Client: How does my starting nanobody sit on its target, a post-transcriptional regulator from Bacillota?

Target: MTKEEIWEMTLPRYLRNDIEAYVKGVEENSSLLDCLWGEVYGSINSALYSYVISDEQARFLRKKYLGINLEDDEHVD

Starting design: QLQLVESGGGLVQAGGSMRLSCAASRNLGGMIQGWHRQAPGKQRELVAKIIGEITIYADSVKGRFTISRDNTKNTVYLQMNSLKVEDTAVYYCAARDMGRSQEYWGQGTQVTVSS

Structure prediction before any mutation:
């Protein structure tokens, strides 16, 4: 396991639960996948703005689970 | 709008390999991307999908196919190894914008596996 993966085990329960449900939803092709994705997005924001995680940590989670990259946000083709 | 263009299809002998590419007209951050295929007279089926570091494969292709993404080229790939005649189909690239609930499809590329 990487250091980032070990750190993920220490995340707040609400965020870990949302990530687990979302990953299961991806694996099972859940009809609720858009909602599960949005809940992870919202829970990452909640953790960030309550200072539970840093900007760098939020960026890591968004990239790993939601496919959101900072480089992608800066340009419209 | 988002345009997806598949390439790399063609004729290949059974046991061979082929790589499909799906080029996007813009950045696909925040999207789930995948490959689907449709054989003549059959329904379209999921082959593989990717979002972030998560990849999922249909049972029929596990261990033989690999999906990958190059964000610098806005391109998703499907590496197909140990091809079988049963893999013959039109392969479609798809993307779903999870934040906007919008789905996009390419035109498809023919893959024909001969014995």
């Amino acid at each position: 396991m990487t250091k980032e993966e070990i750190w993920e085990m220490t995340l707040p329960r609400y965020l870990r639960n949302d990530i687990e449900a979302y990953v299961k939803g991806v694996e099972e092709n859940s009809s609720l996948l858009d909602c599960l994705w949005g809940e992870v997005y919202g829970s990452i924001n909640s953790a960030l703005y309550s200072y539970v995680i840093s900007d760098e940590q939020a960026r890591f989670l968004r990239k790993k689970y939601l496919g959101i990259n900072l480089e992608d946000d800066e340009h419209v083709d | 709008q988002l345009q997806l263009v598949e390439s790399g299809g063609g004729l290949v002998q059974a046991g061979g390999s082929m790589r499909l590419s799906c080029a996007a007209s813009r950045n696909l951050g925040g999207m789930i991307q995948g490959w689907h295929r449709q054989a003549p007279g059959k329904q379209r089926e999921l082959v593989a999908k990717i979002i972030g570091e998560i990849t999922i494969y249909a049972d029929s292709v596990k261990g033989r196919f690999t999906i990958s993404r190059d964000n610098t080229k806005n391109t998703v790939y499907l590496q197909m190894n140990s091809l079988k005649v049963e893999d013959t189909a039109v392969y479609y690239c798809a993307a779903r914008d999870m934040g906007r609930s919008q789905e996009y499809w390419g035109q498809g590329t023919q893959v024909t596996v001969s014995s």

Consultant: All structures and outcomes here are computed, not measured. Numbering runs sequentially along each chain, without an antibody scheme. CDR1 meets target G67 and D72, CDR2 lies across target Y22, V26, E27, N29, K64 and L66, and CDR3 covers target L33, D34 and W37.

Client: Binder R26 has no steady contact, while K49 packs against target V26 and hydrogen-bonds to its backbone and to target N29. Does R26N with K49H strengthen the hold?

Consultant: No, predicted binding gets weaker. Binder N26 stays unengaged and H49 only grazes target N29, though binder I51 gains target V26. Histidine may be too short to replace lysine's bonds.

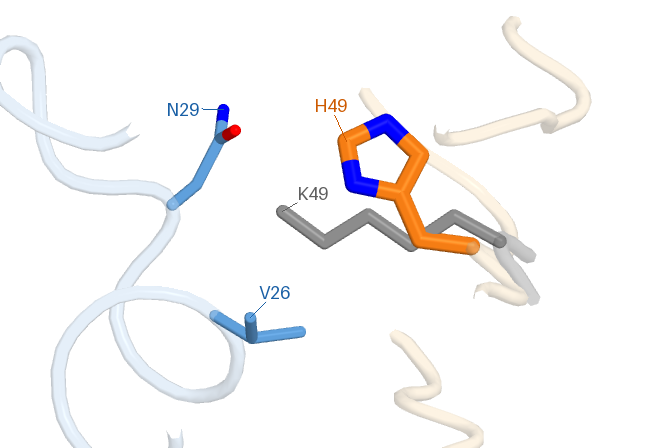
K49H beside target V26 and N29, with the old side chain gray, the new orange and target residues blue. These views use one predicted model apiece and draw its polar contacts as dashes; the description keeps to bonds found in a majority of the models.

Client: Binder G52 brushes target K63, K64 and G67, and S101 hydrogen-bonds to target D34. Would G52L with S101K help or hurt?

Consultant: Hurt, the predictions say. L52 packs against target Y65, K101 has no stable partner, and the pose shifts, separating binder K49 from target V26 and binder I51 from target L66. Leucine may need too much room, but either mutation could be responsible.

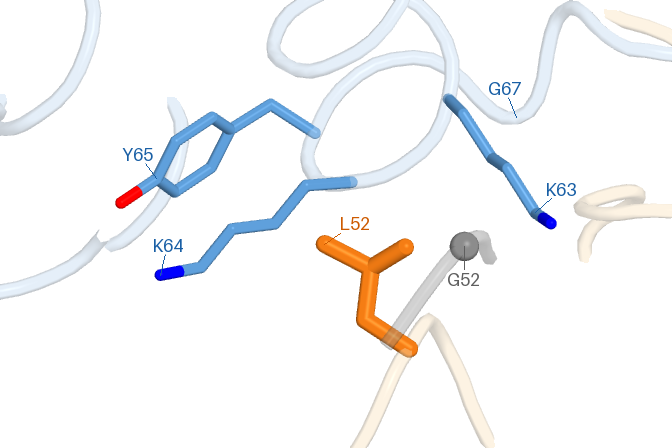
G52L with target K63, K64, Y65 and G67.

Client: Say we engineer in M31I and S101Y, where M31 skims target L66 and S101 bonds to target D34. Gain, loss or no real change?

Consultant: A predicted loss. I31 makes no steady contact, and Y101 rests against target D34 without the hydrogen bond. Serine's small hydroxyl group probably suits that carboxylate better.

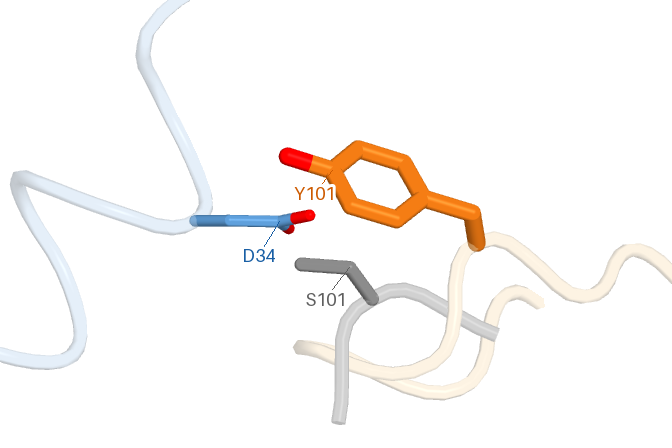
S101Y with target D34.

Client: Binder I54 packs against target Y22. Does I54L make a better or a worse binder?

Consultant: Neither; it is predicted to stay comparable. L54 reaches target Y22, V23 and Y65, a hydrophobic patch that seems to accept either isomer. The starting design remains the incumbent, our best so far.

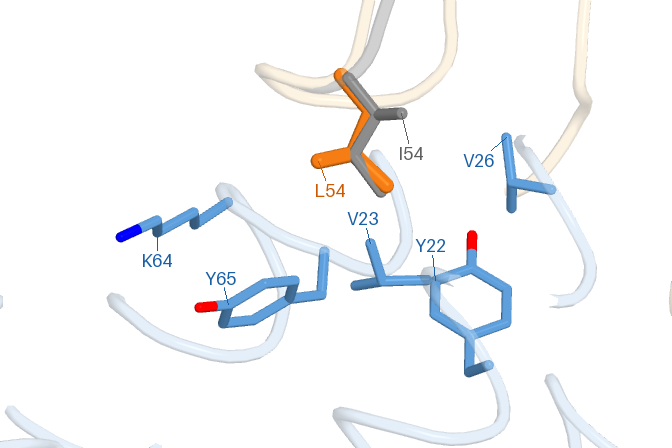
I54L with target Y22, V23, V26, K64 and Y65.

Client: Binder G29 lightly touches target G67 and D72. Does G29S strengthen binding?

Consultant: Yes, predicted binding strengthens, and G29S joins the incumbent. S29 hydrogen-bonds to the backbone of target N69, plausibly anchoring CDR1 to that loop with little added bulk.

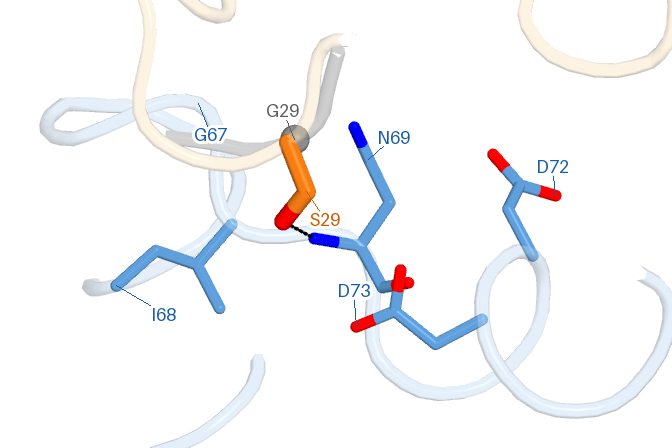
G29S with target G67, I68, N69, D72 and D73.

Client: Binder N27 now just grazes target D72, and G52 still brushes target K63, K64 and G67. Would N27E with G52L help or hurt?

Consultant: Hurt badly, as modelled. E27 forms a salt bridge with target K63, and L52 meets target Y22 and Y65. However, the pose shifts, and binder S29, G30 and K49 lose their bonds to the target's backbone, which probably outweighs those gains.

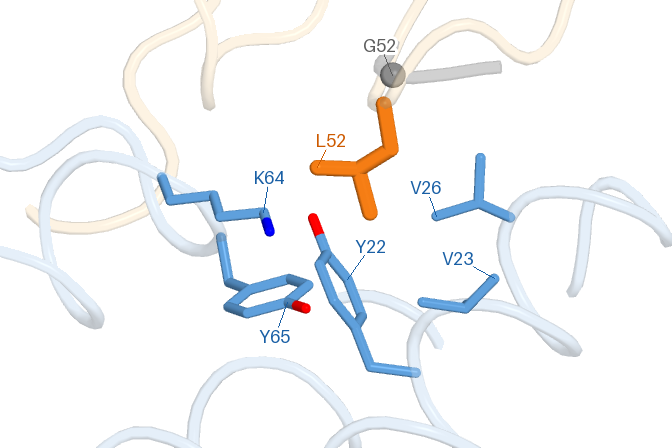
G52L with target Y22, V23, V26, K64 and Y65, the old binder laid onto the new pose.

Client: Binder I56 lies against target E27, and M98 against target L33, D34 and W37. Say we introduce I56Y and M98P: gain, loss or no change?

Consultant: A computed loss. Y56 keeps target E27, while P98 keeps target D34 and W37 but loses L33. Proline may lack the reach or constrain the loop, though this trial doesn't isolate it.

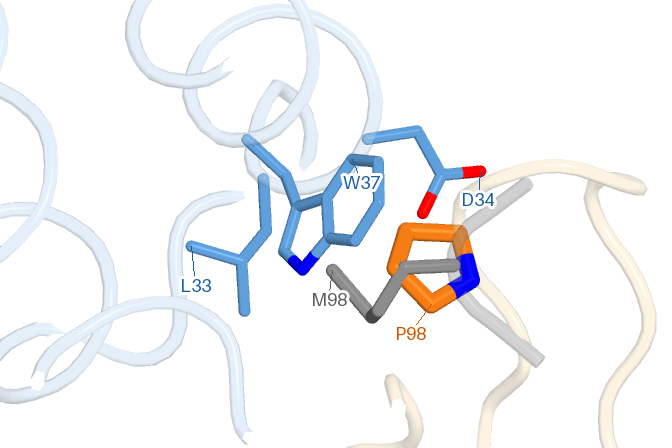
M98P with target L33, D34 and W37.

Client: Binder G30 shares a backbone hydrogen bond with target G67, and M98 covers that same patch. Would you assess G30A with M98Q as better or worse?

Consultant: A far worse binder, by prediction. A30 keeps the bond, both new residues press against target W37, and Q98 hydrogen-bonds to target Y22, leaving L33 and D34. Crowding the tryptophan or losing methionine's nonpolar packing could explain it.

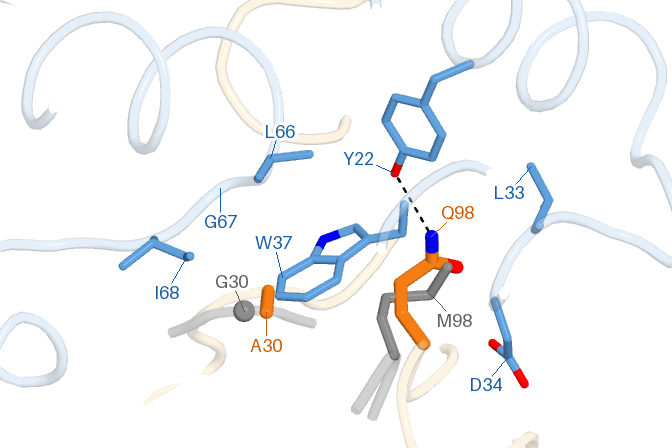
M98Q and G30A with target Y22, L33, D34, W37 and G67.

Client: Binder K49 bonds to target V26 and N29, and S101 to target D34. Does K49A with S101T tighten the hold?

Consultant: No, expected binding gets much weaker. A49 has no steady contact, T101 scarcely reaches target D34, and binder N71 loses a bond to target N69. Losing polar anchors on both CDR2 and CDR3 is the likely cost.

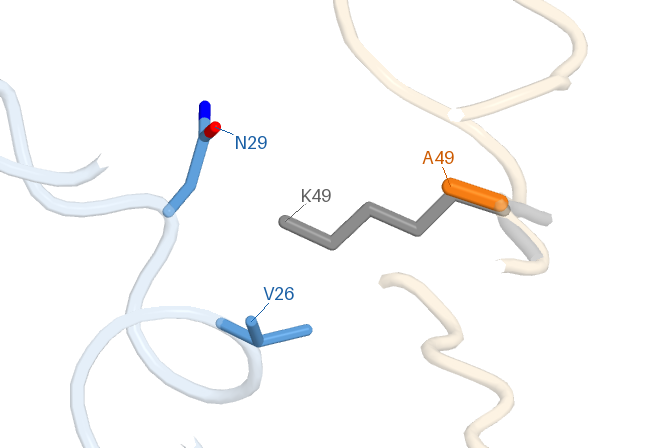
K49A with target V26 and N29.

Client: Would G52N alone help or hurt, given that glycine's light contact with target K63, K64 and G67?

Consultant: It is predicted to hurt greatly. No reliable pose emerges, so new contacts can't be read. This turn may need glycine's small size or unusual backbone angles, which would also fit both leucine trials.

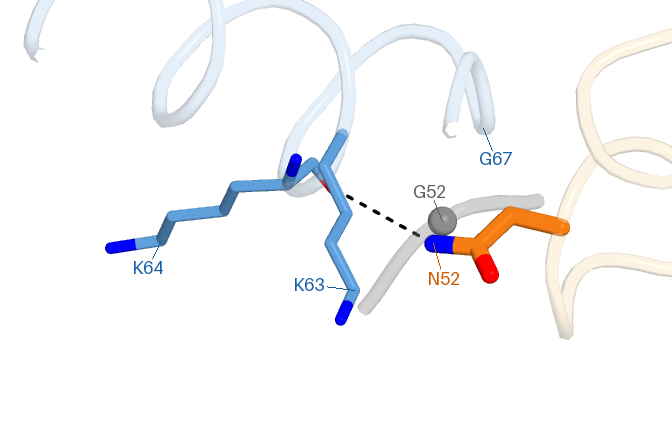
G52N with target K63, K64 and G67.

Client: Binder K49 holds target V26 and N29, and I54 now contacts target Y22, V26 and Y65. Say we combine K49H and I54V: gain, loss or neither?

Consultant: A large predicted loss, with no trustworthy placement of the binder. Shortening two side chains that share target V26 might undermine CDR2, but there are no contacts to confirm it.

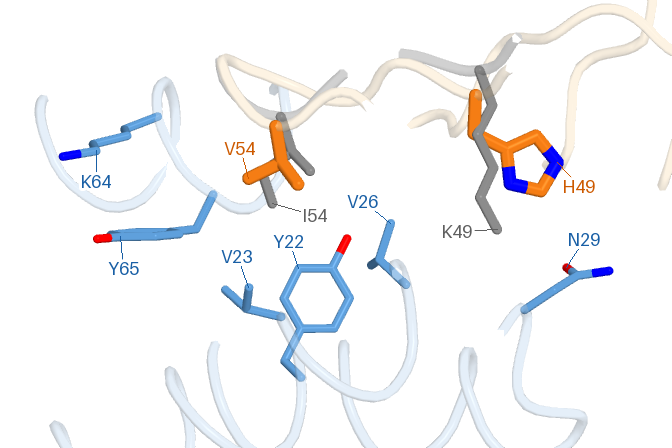
I54V and K49H with target Y22, V26, N29 and Y65.

Client: Binder R96 makes a salt bridge with target D34. Is the binder better or worse with R96H?

Consultant: Neither; modelled binding is comparable, and the incumbent stays. H96 packs against target D34 and hydrogen-bonds to it, while binder M98 loses that contact. The new bond may compensate for the bridge.

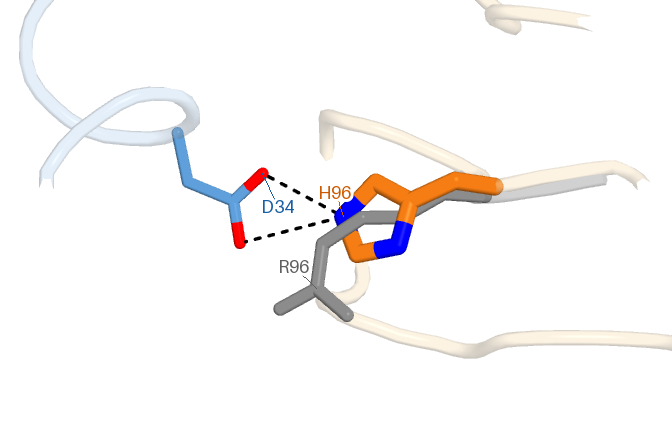
R96H with target D34.

Client: Binder I56 rests on target E27, and G99 has no steady partner. Does I56T with G99S strengthen binding?

Consultant: Yes, in the predictions, and both enter the incumbent. T56 keeps target E27, while S99 adds packing against target W37. That extra contact may help, as may a more polar neighbor for the glutamate; their shares can't be separated.

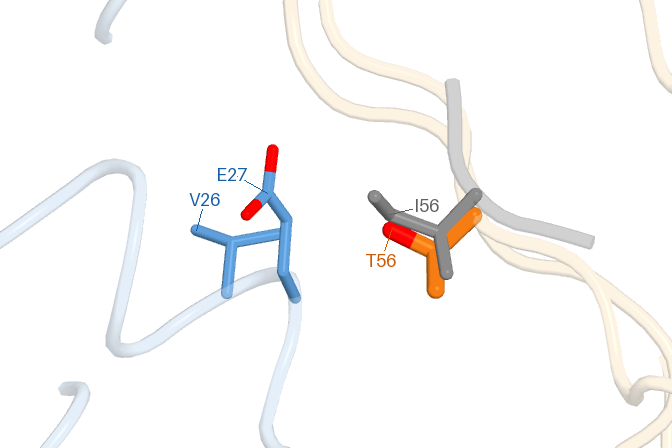
I56T with target V26 and E27.

Client: In this incumbent, binder R96 still pairs with target D34. Would R96H help or hurt here?

Consultant: Neither, really, as computed, so R96 stays. Again H96 hydrogen-bonds to target D34 and binder M98 loses its contact there, suggesting the same even trade.

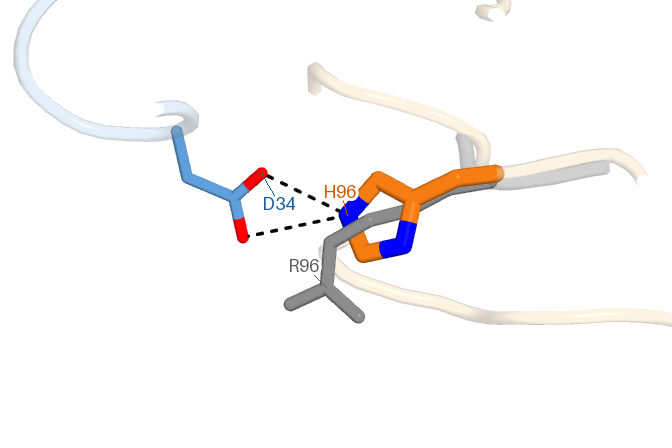
R96H beside target D34.

Client: Binder N27 now packs against target D72. Say we put in N27I: gain, loss or no real change?

Consultant: No real change is predicted, so it isn't kept. I27 has no lasting contact, which suggests the asparagine's contribution is small.

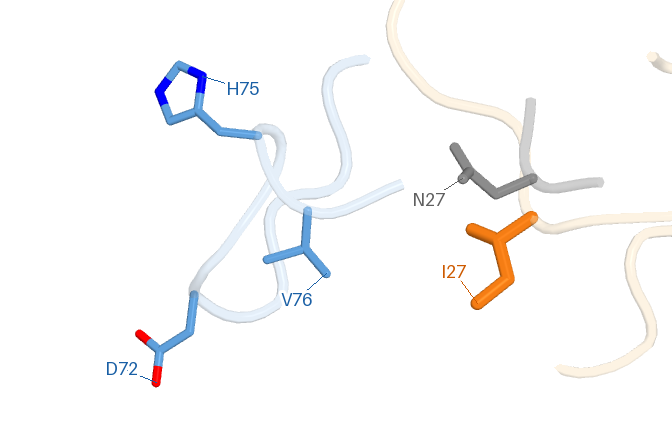
N27I with target D72, H75 and V76.

Client: Binder M31 now lacks a steady contact, and I32 grazes target L33. Do M31F and I32L make a better or a worse binder?

Consultant: A better binder, by prediction, and both are carried forward. Yet F31 has no steady contact either, and L32 still only grazes target L33. The contacts don't explain this gain.

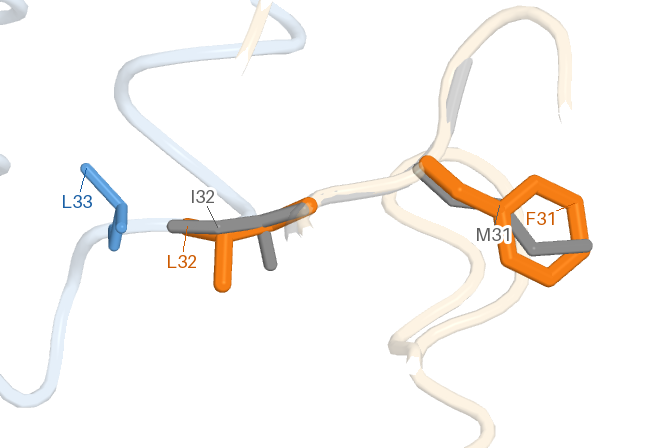
I32L and M31F with target L33.

Client: Binder T56 sits against target E27, and binder E103 has no stable contact. Does T56V with E103D strengthen the hold?

Consultant: No, predicted binding stays roughly where it was, and the incumbent stands. V56 touches target V26 as well as E27, while D103 remains unengaged. Valine resembles threonine in shape, so the hydroxyl appears dispensable.

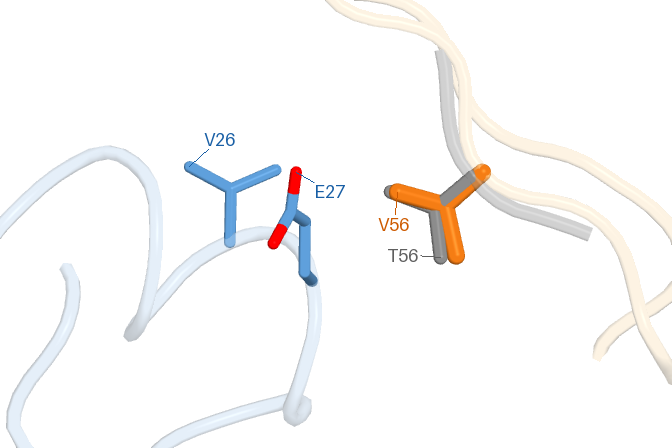
T56V with target V26 and E27.

Client: Which design is best overall?

Consultant: The one carrying G29S, M31F, I32L, I56T and G99S. It is predicted to bind far better than the start, with a confidently modelled interface.

Final design: QLQLVESGGGLVQAGGSMRLSCAASRNLSGFLQGWHRQAPGKQRELVAKIIGEITTYADSVKGRFTISRDNTKNTVYLQMNSLKVEDTAVYYCAARDMSRSQEYWGQGTQVTVSS

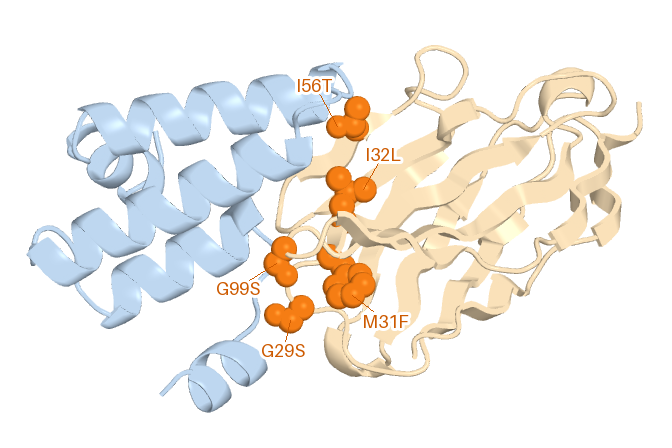
The whole final complex, target pale blue and binder pale orange, with side chains that differ from the start as orange spheres.

Client: What does this target want from a binder?

Consultant: The predictions favor hydrogen bonds to its backbone, from binder S29, G30, K49 and E53 to target N69, G67, V26 and K64 respectively. They favor a long lysine at 49, which also reaches target N29, and glycine at 52. Hydrophobic packing comes from binder I51 on target L66, isoleucine or leucine at 54 near target Y22 and Y65, and binder M98 across target L33, D34 and W37.

Target D34 appears best served by serine at binder position 101 and a donor, arginine or histidine, at 96. Threonine or valine suits 56, alongside serine at 99 against target W37, and binder F31 with L32 is favored as a pair. The predictions argue against enlarging 52 or shortening 49 and, from paired mutations only, against replacing M98 or S101. Above all, they disfavor new contacts that come at the cost of the backbone hydrogen bonds.